# Pairing strands with an indolepyruvate oxidoreductase subunit

A histidine, the only one in the target sequence, sits near the end of a β-strand in indolepyruvate oxidoreductase subunit beta from Bacillota. That strand, a neighboring helix and a loop form most of the site for a 71-residue minibinder.

Target sequence: MKPEQAVLNILLAGVGGQGIILAGKLLARVGITLGLDVKMSEIHGMAQRGGSVVTEIRMGPQVNSPLVERGQADFIMALEQLEAWRLIPYLKKGGTVVVSTQVLKPLPVITGKQEYPAGLAAKLSRAAGKAIILDAYGLAVAAGEPRAANVVLLGALLREMGVGEEEGLAALEAVVPARYLEKNKTAFLKGYNAVGIDYNTAG

Starting binder: MKKRRIIMEPDPEKRVQTFTMDWNGQEIEFELHVKDIETRDMFFSKNDGDTMDVIAYLNDDGKIVIEIYED

Predicted structure:
Amino acid sequence: MKPEQAVLNILLAGVGGQGIILAGKLLARVGITLGLDVKMSEIHGMAQRGGSVVTEIRMGPQVNSPLVERGQADFIMALEQLEAWRLIPYLKKGGTVVVSTQVLKPLPVITGKQEYPAGLAAKLSRAAGKAIILDAYGLAVAAGEPRAANVVLLGALLREMGVGEEEGLAALEAVVPARYLEKNKTAFLKGYNAVGIDYNTAG
Amino acid sequence: MKKRRIIMEPDPEKRVQTFTMDWNGQEIEFELHVKDIETRDMFFSKNDGDTMDVIAYLNDDGKIVIEIYED
């Protein structure tokens, strides 16, 4: 991918323990390797004890702030469907959502204070200009590392961003400990190569 | 690695407080939602390889703390 003249705005979302922090670090590393300014902010709200994690990432030739405004996100990557849905107001018209099919109910749903919304995949597909929806957990299991669903989705995200697989593999080499590296590379490639399978929209 | 810490009183009239700082000629902007008990863990890089980590939050005394770590 050539550096863009404009800034790319990316939101990452999931629930605690799904590795959004690592996905953010890997994506930031990709931006640095491409010679871009990267500004990233991870938001940890104590009122969100349901485990939601949101990371904002902006990258481009010059970026002064990590803040992604409503309607400005080029990409939303989410390891959980409800988390993706909560961020839809931030998605730009025609923007892309990359989402795992996995359902991880937040605490209010587990305790019965809320119901988990039905039909989120369809709602996401209608709201986004493009929706990439895949079984990232299943692909991570197939790669031999069930905890790598974040890396599977990152592969799909990088493909949608027009970034070559070699950039993602290099970021993994720089960030992931050696003992986990090969399975994470496999997980990444399964996600990267899943793009182009028609789950609900053609890109 | 260089470490700085800034402590200040929140503006009682604002739910969201915006901060600017100069980082080697680049003006950095970020915000803290001071009424919502929020922590921001931030990472900044420049295309010349410089990096900076910033953590912003409210402490137990209700003051804004900004911790800055530069390499």

The binder's fourth strand pairs with the target's backbone from Val38 to His44, while its third strand follows the target loop around Asn64. Every effect described here rests on how a predicted interface is rated, so both structures and outcomes are computed, not measured. Each mutant is compared with the template, the best design so far.

## 1. What do Met42Leu and Ser45Tyr do?

The pair ranks far worse. In the template's fourth strand, Met42 rests on the target's Ser41, and Ser45 fits against its Ile32 while hydrogen bonding to its Val38 and Lys39. Tyrosine may be too large for that spot, but the mutant cannot be placed reliably, and neither mutation is tested alone.

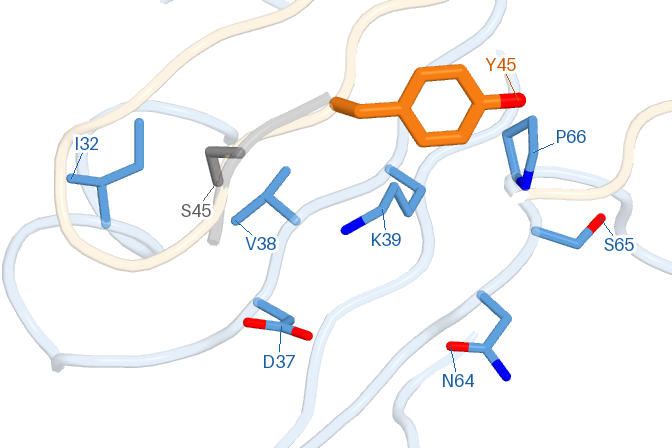
Ser45Tyr overlaid on the template's pose near target Ile32, Val38 and Lys39, with the old side chain gray, the new one orange and target residues blue. Each close-up shows one of several predicted models, with close polar atoms joined by dashes; the description keeps to bonds found in a majority of the models.

## 2. How does Asn47Leu fare?

Computed binding drops sharply. The binder's loop residue Asn47 makes a backbone hydrogen bond to target Asp37, and with leucine no dependable complex emerges. Leucine has the same backbone groups, so that contact alone doesn't explain the loss.

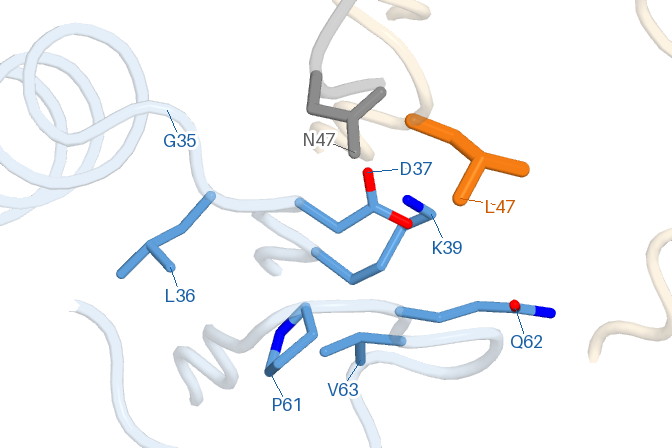
Asn47Leu overlaid on the template's pose, near target Leu36, Asp37 and Pro61.

## 3. What happens with Glu31Pro?

This mutant ranks far better and becomes the template. Glu31, in the binder's third strand, lies against target Leu67, whereas proline reaches both Pro66 and Leu67. A compact, nonpolar ring probably suits this greasy patch better than a carboxylate does. Nearby, binder Glu27 gains a backbone hydrogen bond to target Asn64.

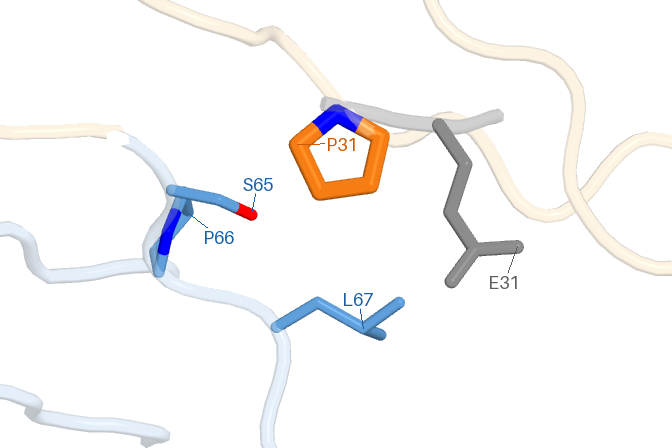
Glu31Pro beside target Ser65, Pro66 and Leu67.

## 4. What about Pro31Thr, Asp41Glu and Asn59Asp?

Together they are computed to be highly unfavorable, leaving the binder's position uncertain. They replace the proline on the target loop, lengthen an acid already close to target Glu42, and alter a fifth-strand residue with no consistent contact. Lost packing and charge repulsion are both plausible causes.

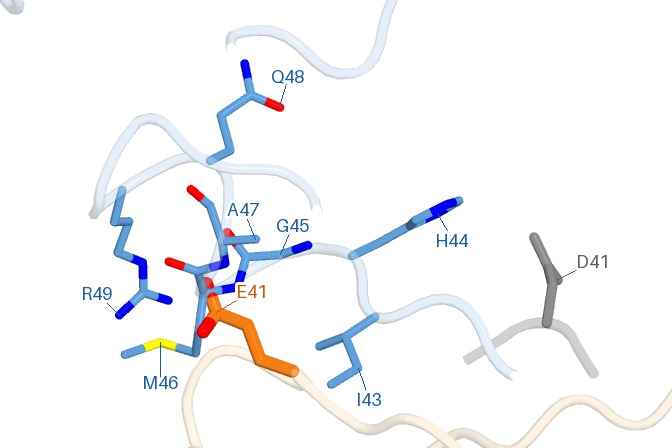
Asp41Glu overlaid on the template's pose, near target Ile43, His44 and Gly45.

## 5. Where do Ile37Gly and Lys46Arg lead?

Computed binding goes up, and both mutations are carried forward. The binder's loop residue Ile37 has no regular partner, while glycine grazes target His44 and Gly45. Binder position 46 only brushes the target with either side chain. The benefit may be indirect, since binder Ile28 and Phe30 now settle against target Asn64 and Pro66, respectively.

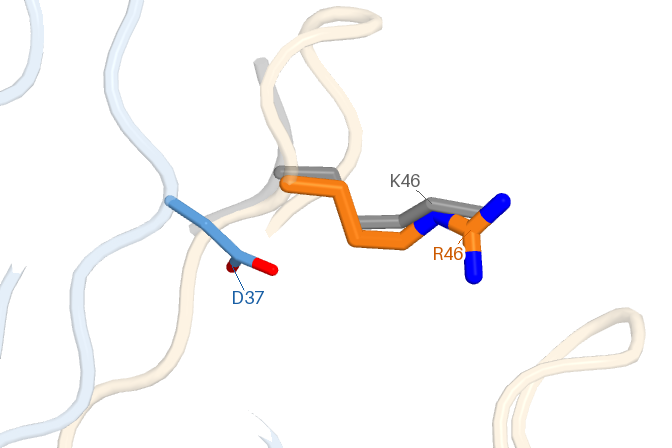
Lys46Arg beside target Asp37.

## 6. How do Met42Asn and Arg46Asn compare?

They rank worse. Binder position 42 trades packing against target Ser41 for a hydrogen bond, while position 46 still skims target Asp37. The new bond may not repay the cost of taking an amide out of water, though either mutation could be responsible.

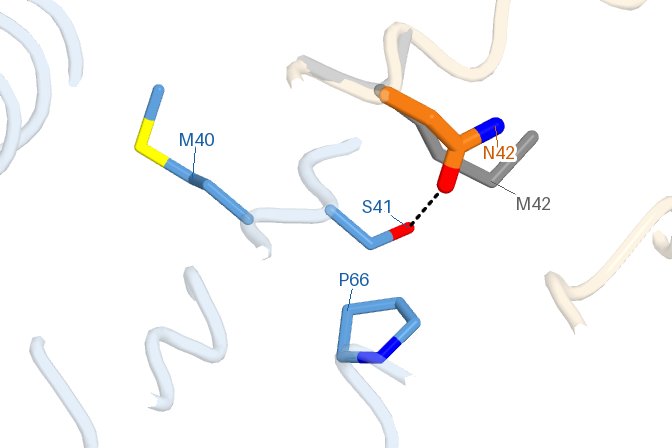
Met42Asn with target Met40, Ser41 and Pro66.

## 7. What comes of Thr39His and Met42Lys?

Computed binding falls steeply. The binder's His39 keeps the backbone pairing with target His44, and its Lys42 both touches and hydrogen bonds to target Ser41. However, binder Glu38 leaves target Ile43, and binder Asp41 loses a hydrogen bond to target His44. Those losses, or a charge in methionine's place, may explain the drop.

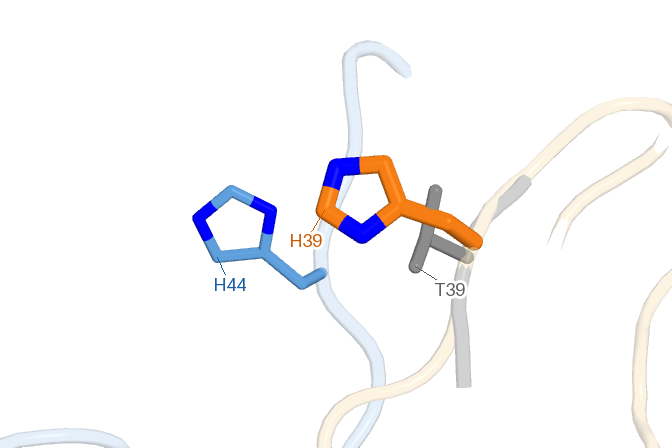
Thr39His beside target His44.

## 8. Does Thr39Met make a difference?

The ranking is essentially unchanged, and the template keeps threonine. Either residue pairs with target His44 through the backbone, which suggests some freedom in the side chain. Two nearby contacts vanish at little apparent cost, including that same bond from binder Asp41, making it an unlikely sole cause of the previous drop.

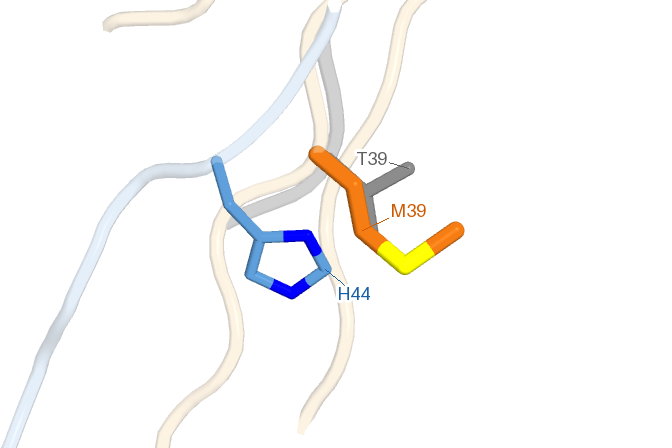
Thr39Met beside target His44.

## 9. What is the effect of Met42Phe?

It is computed to be unfavorable. The ring keeps methionine's contact with target Ser41 and adds Pro66, but the binder's third strand loses contacts with target Asn64, Ser65 and Pro66. The bulkier residue may compete with the binder's own Phe30 for that proline.

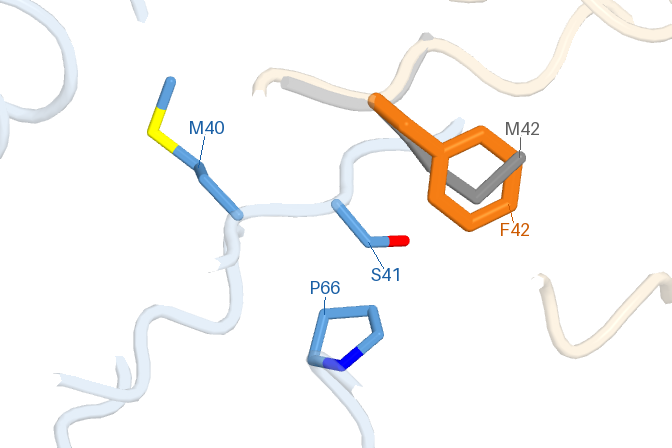
Met42Phe with target Met40, Ser41 and Pro66.

## 10. How does Ile28Glu rank?

It ranks far worse, with no trustworthy placement on the target. Binder Ile28 lies against target Asn64, and its branched, nonpolar side chain favors a strand. Glutamate may sacrifice both the packing and that structural support.

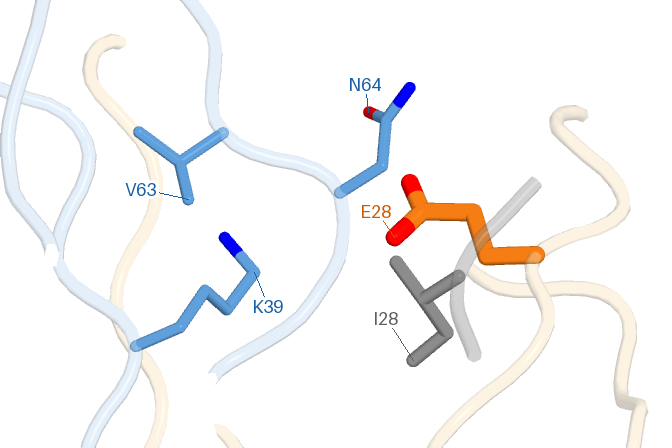
Ile28Glu overlaid on the template's pose, near target Lys39, Val63 and Asn64.

## 11. What follows from Asp41Phe and Ser45Asp?

Computed binding goes down a long way, and the complex becomes too uncertain to read. In the template, Asp41 hydrogen bonds to target His44, which a phenyl ring cannot do, and Ser45 sits against target Ile32, an awkward neighbor for a charge. Either mismatch could matter.

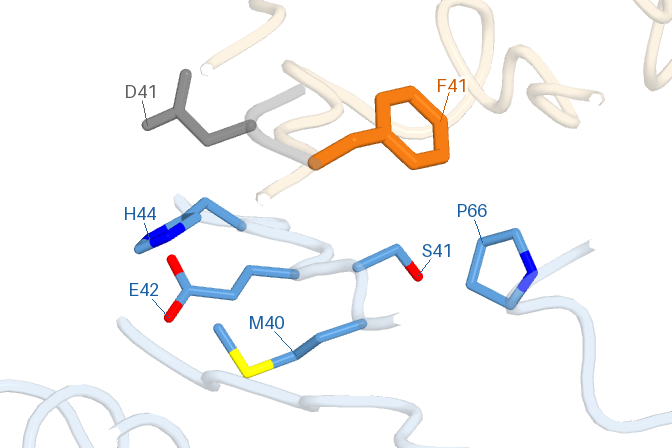
Asp41Phe near target Ser41, Glu42 and His44.

## 12. What do Glu29Tyr, Asp41Asn and Arg46Lys do?

The combination ranks better and becomes the template. Binder Tyr29 keeps its backbone hydrogen bonds to target Asn64 and Ser65 and adds packing against both. Binder Asn41 loses the hydrogen bond to target His44 but stays paired with target Glu42, now without a like charge. The restored Lys46 remains peripheral. Added packing and reduced repulsion could each contribute.

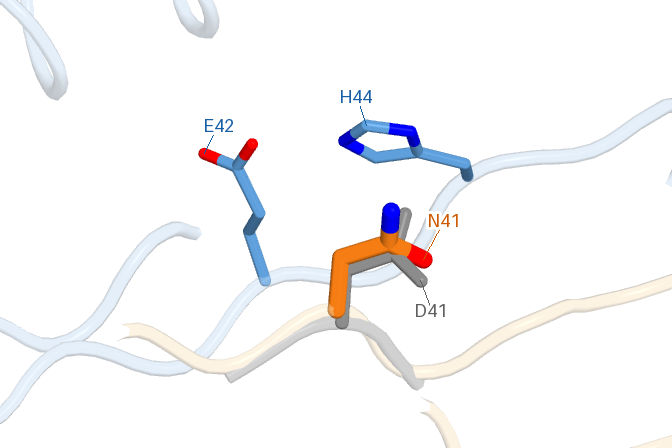
Asp41Asn with target Glu42 and His44.

## 13. How do Glu27Ser, Phe44Thr and Lys46Asn fare?

They are computed to be strongly unfavorable. Binder positions 27 and 46 keep their contacts, so suspicion falls on position 44. Phenylalanine there spans target Lys39 and Pro66, while the shorter threonine gains a hydrogen bond to the lysine but no longer reaches the proline.

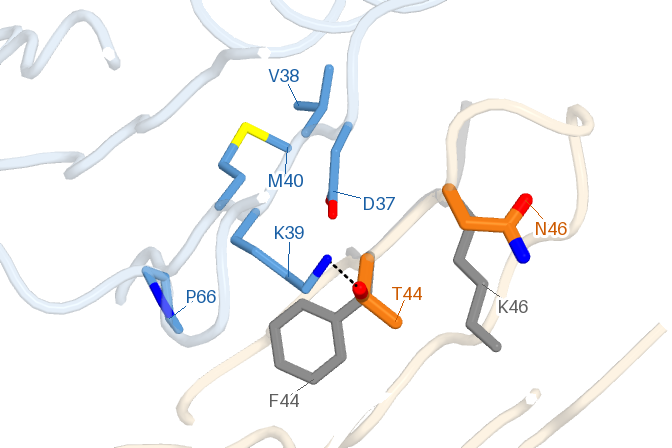
Phe44Thr and Lys46Asn near target Asp37, Lys39 and Pro66.

## 14. What about Phe30Ile, Glu38Leu and Phe43Gln?

This mutant ranks far worse. Binder Leu38 keeps target Ile43 and adds Gly45, but binder Ile30 loses target Pro66, and binder Gln43 exchanges the target's helical Ala28 and Ile32 for Met40. Losing two aromatic contacts probably outweighs anything the leucine offers.

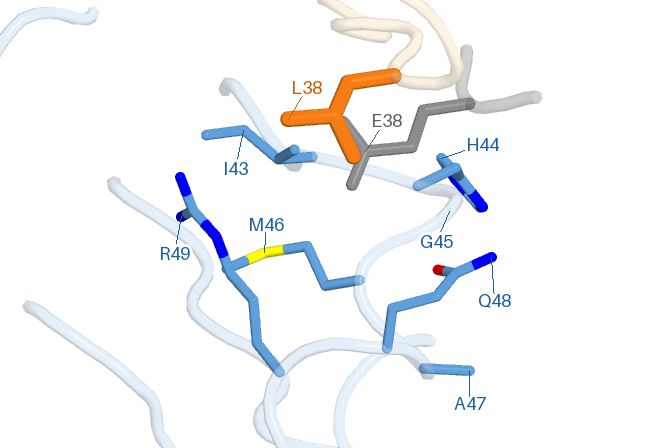
Glu38Leu near target Ile43, His44 and Gly45.

## 15. What does Phe43Leu do alone?

Computed binding goes down. Leucine preserves the backbone pairing with target Met40 and leans on that residue, but gives up target Ala28 and Ile32. Being hydrophobic is apparently not enough here, as the side chain also seems to need the reach to meet the helix.

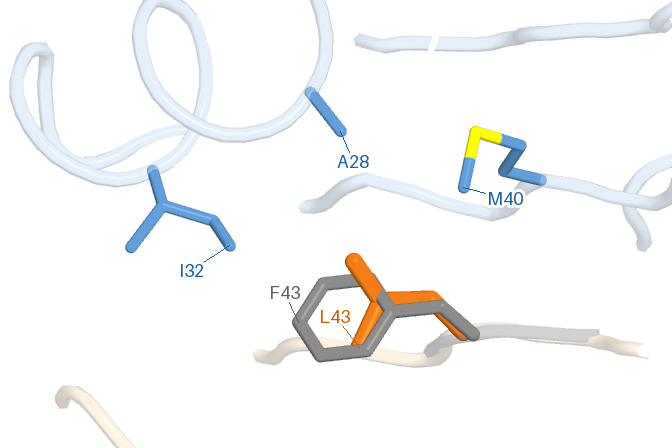
Phe43Leu with target Ala28, Ile32 and Met40.

## 16. Where do Ile28Tyr, Pro31Ile and Phe43Val land?

They rank much worse, and no convincing bound arrangement is predicted. The replaced binder residues touch target Asn64, Leu67 and the helix, respectively. Valine is shorter even than leucine and may also miss the helix, but its share of the loss cannot be separated out.

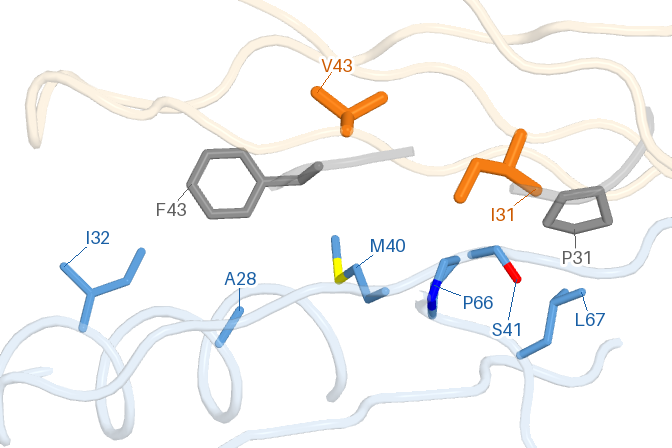
Phe43Val and Pro31Ile overlaid on the template's pose, near target Ala28, Ile32, Pro66 and Leu67.

## 17. How does Arg40Phe compare?

The swap is computed to be unfavorable. Binder Arg40 hydrogen bonds to target Ser41 and lies along target Ile43, whereas phenylalanine only grazes the target's Glu42 and His44. The backbone bond between binder Thr39 and target His44 also goes, suggesting that arginine's long stem and polar tip help secure this end of the strand.

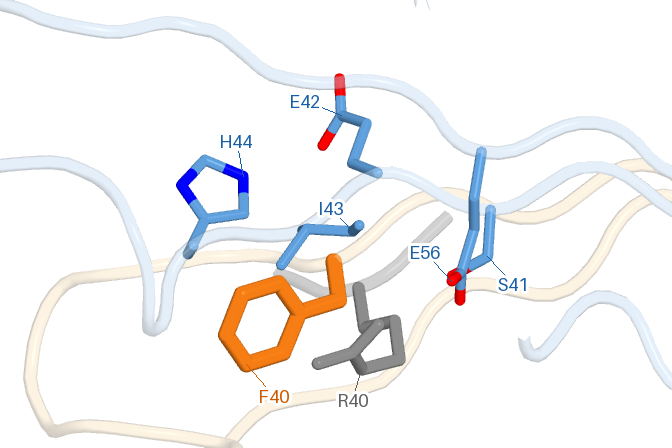
Arg40Phe near target Ser41, Glu42, Ile43 and His44.

## 18. What happens with Gln26Ala, Phe43Leu and Phe44Met?

Computed binding falls markedly. Binder Ala26 cannot make glutamine's hydrogen bonds to target Asp37 and Lys39, and Leu43 again misses the target helix, although Met44 still covers target Lys39 and Pro66. The drop exceeds that for Phe43Leu alone, implicating one or both of the other mutations.

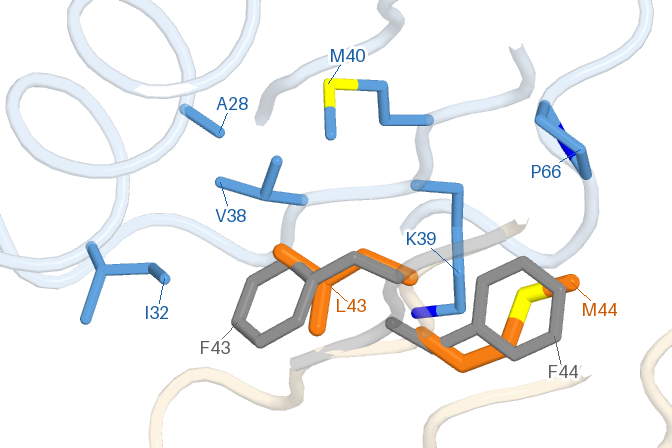
Phe43Leu and Phe44Met near target Ala28, Ile32, Lys39 and Pro66.

## What does this target want from a binder?

The best design is mutant 12, which ranks far better than the start and carries Glu29Tyr, Glu31Pro, Ile37Gly and Asp41Asn.

Final sequence: MKKRRIIMEPDPEKRVQTFTMDWNGQEIYFPLHVKDGETRNMFFSKNDGDTMDVIAYLNDDGKIVIEIYED

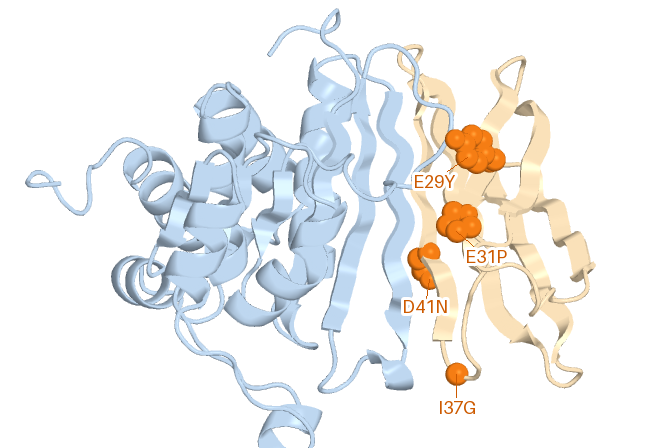
The final complex, with the target pale blue, the binder pale orange and side chains that differ from the start as orange spheres.

The predictions favor a binder strand whose positions 39, 41, 43 and 45 pair with the backbone of target His44, Glu42, Met40 and Val38. Along that binder strand, single mutations support Phe43 for reaching the helix, Arg40 for combining a hydrogen bond with packing, and flexible Met42 over an aromatic ring. Position 39 accepts threonine or methionine. Combined mutations point less firmly to a neutral amide at 41, a large nonpolar residue at 44 and a small serine at 45.

Against the target loop, the predictions favor nonpolar binder residues, most clearly Pro31 and Ile28, with more tentative support for Tyr29 and Phe30. They also favor keeping the binder's Asn47, and perhaps Gln26, as polar partners for target Asp37. They disfavor an acid at binder position 28, leucine at 47, and smaller replacements for Phe43 that leave the target helix uncovered.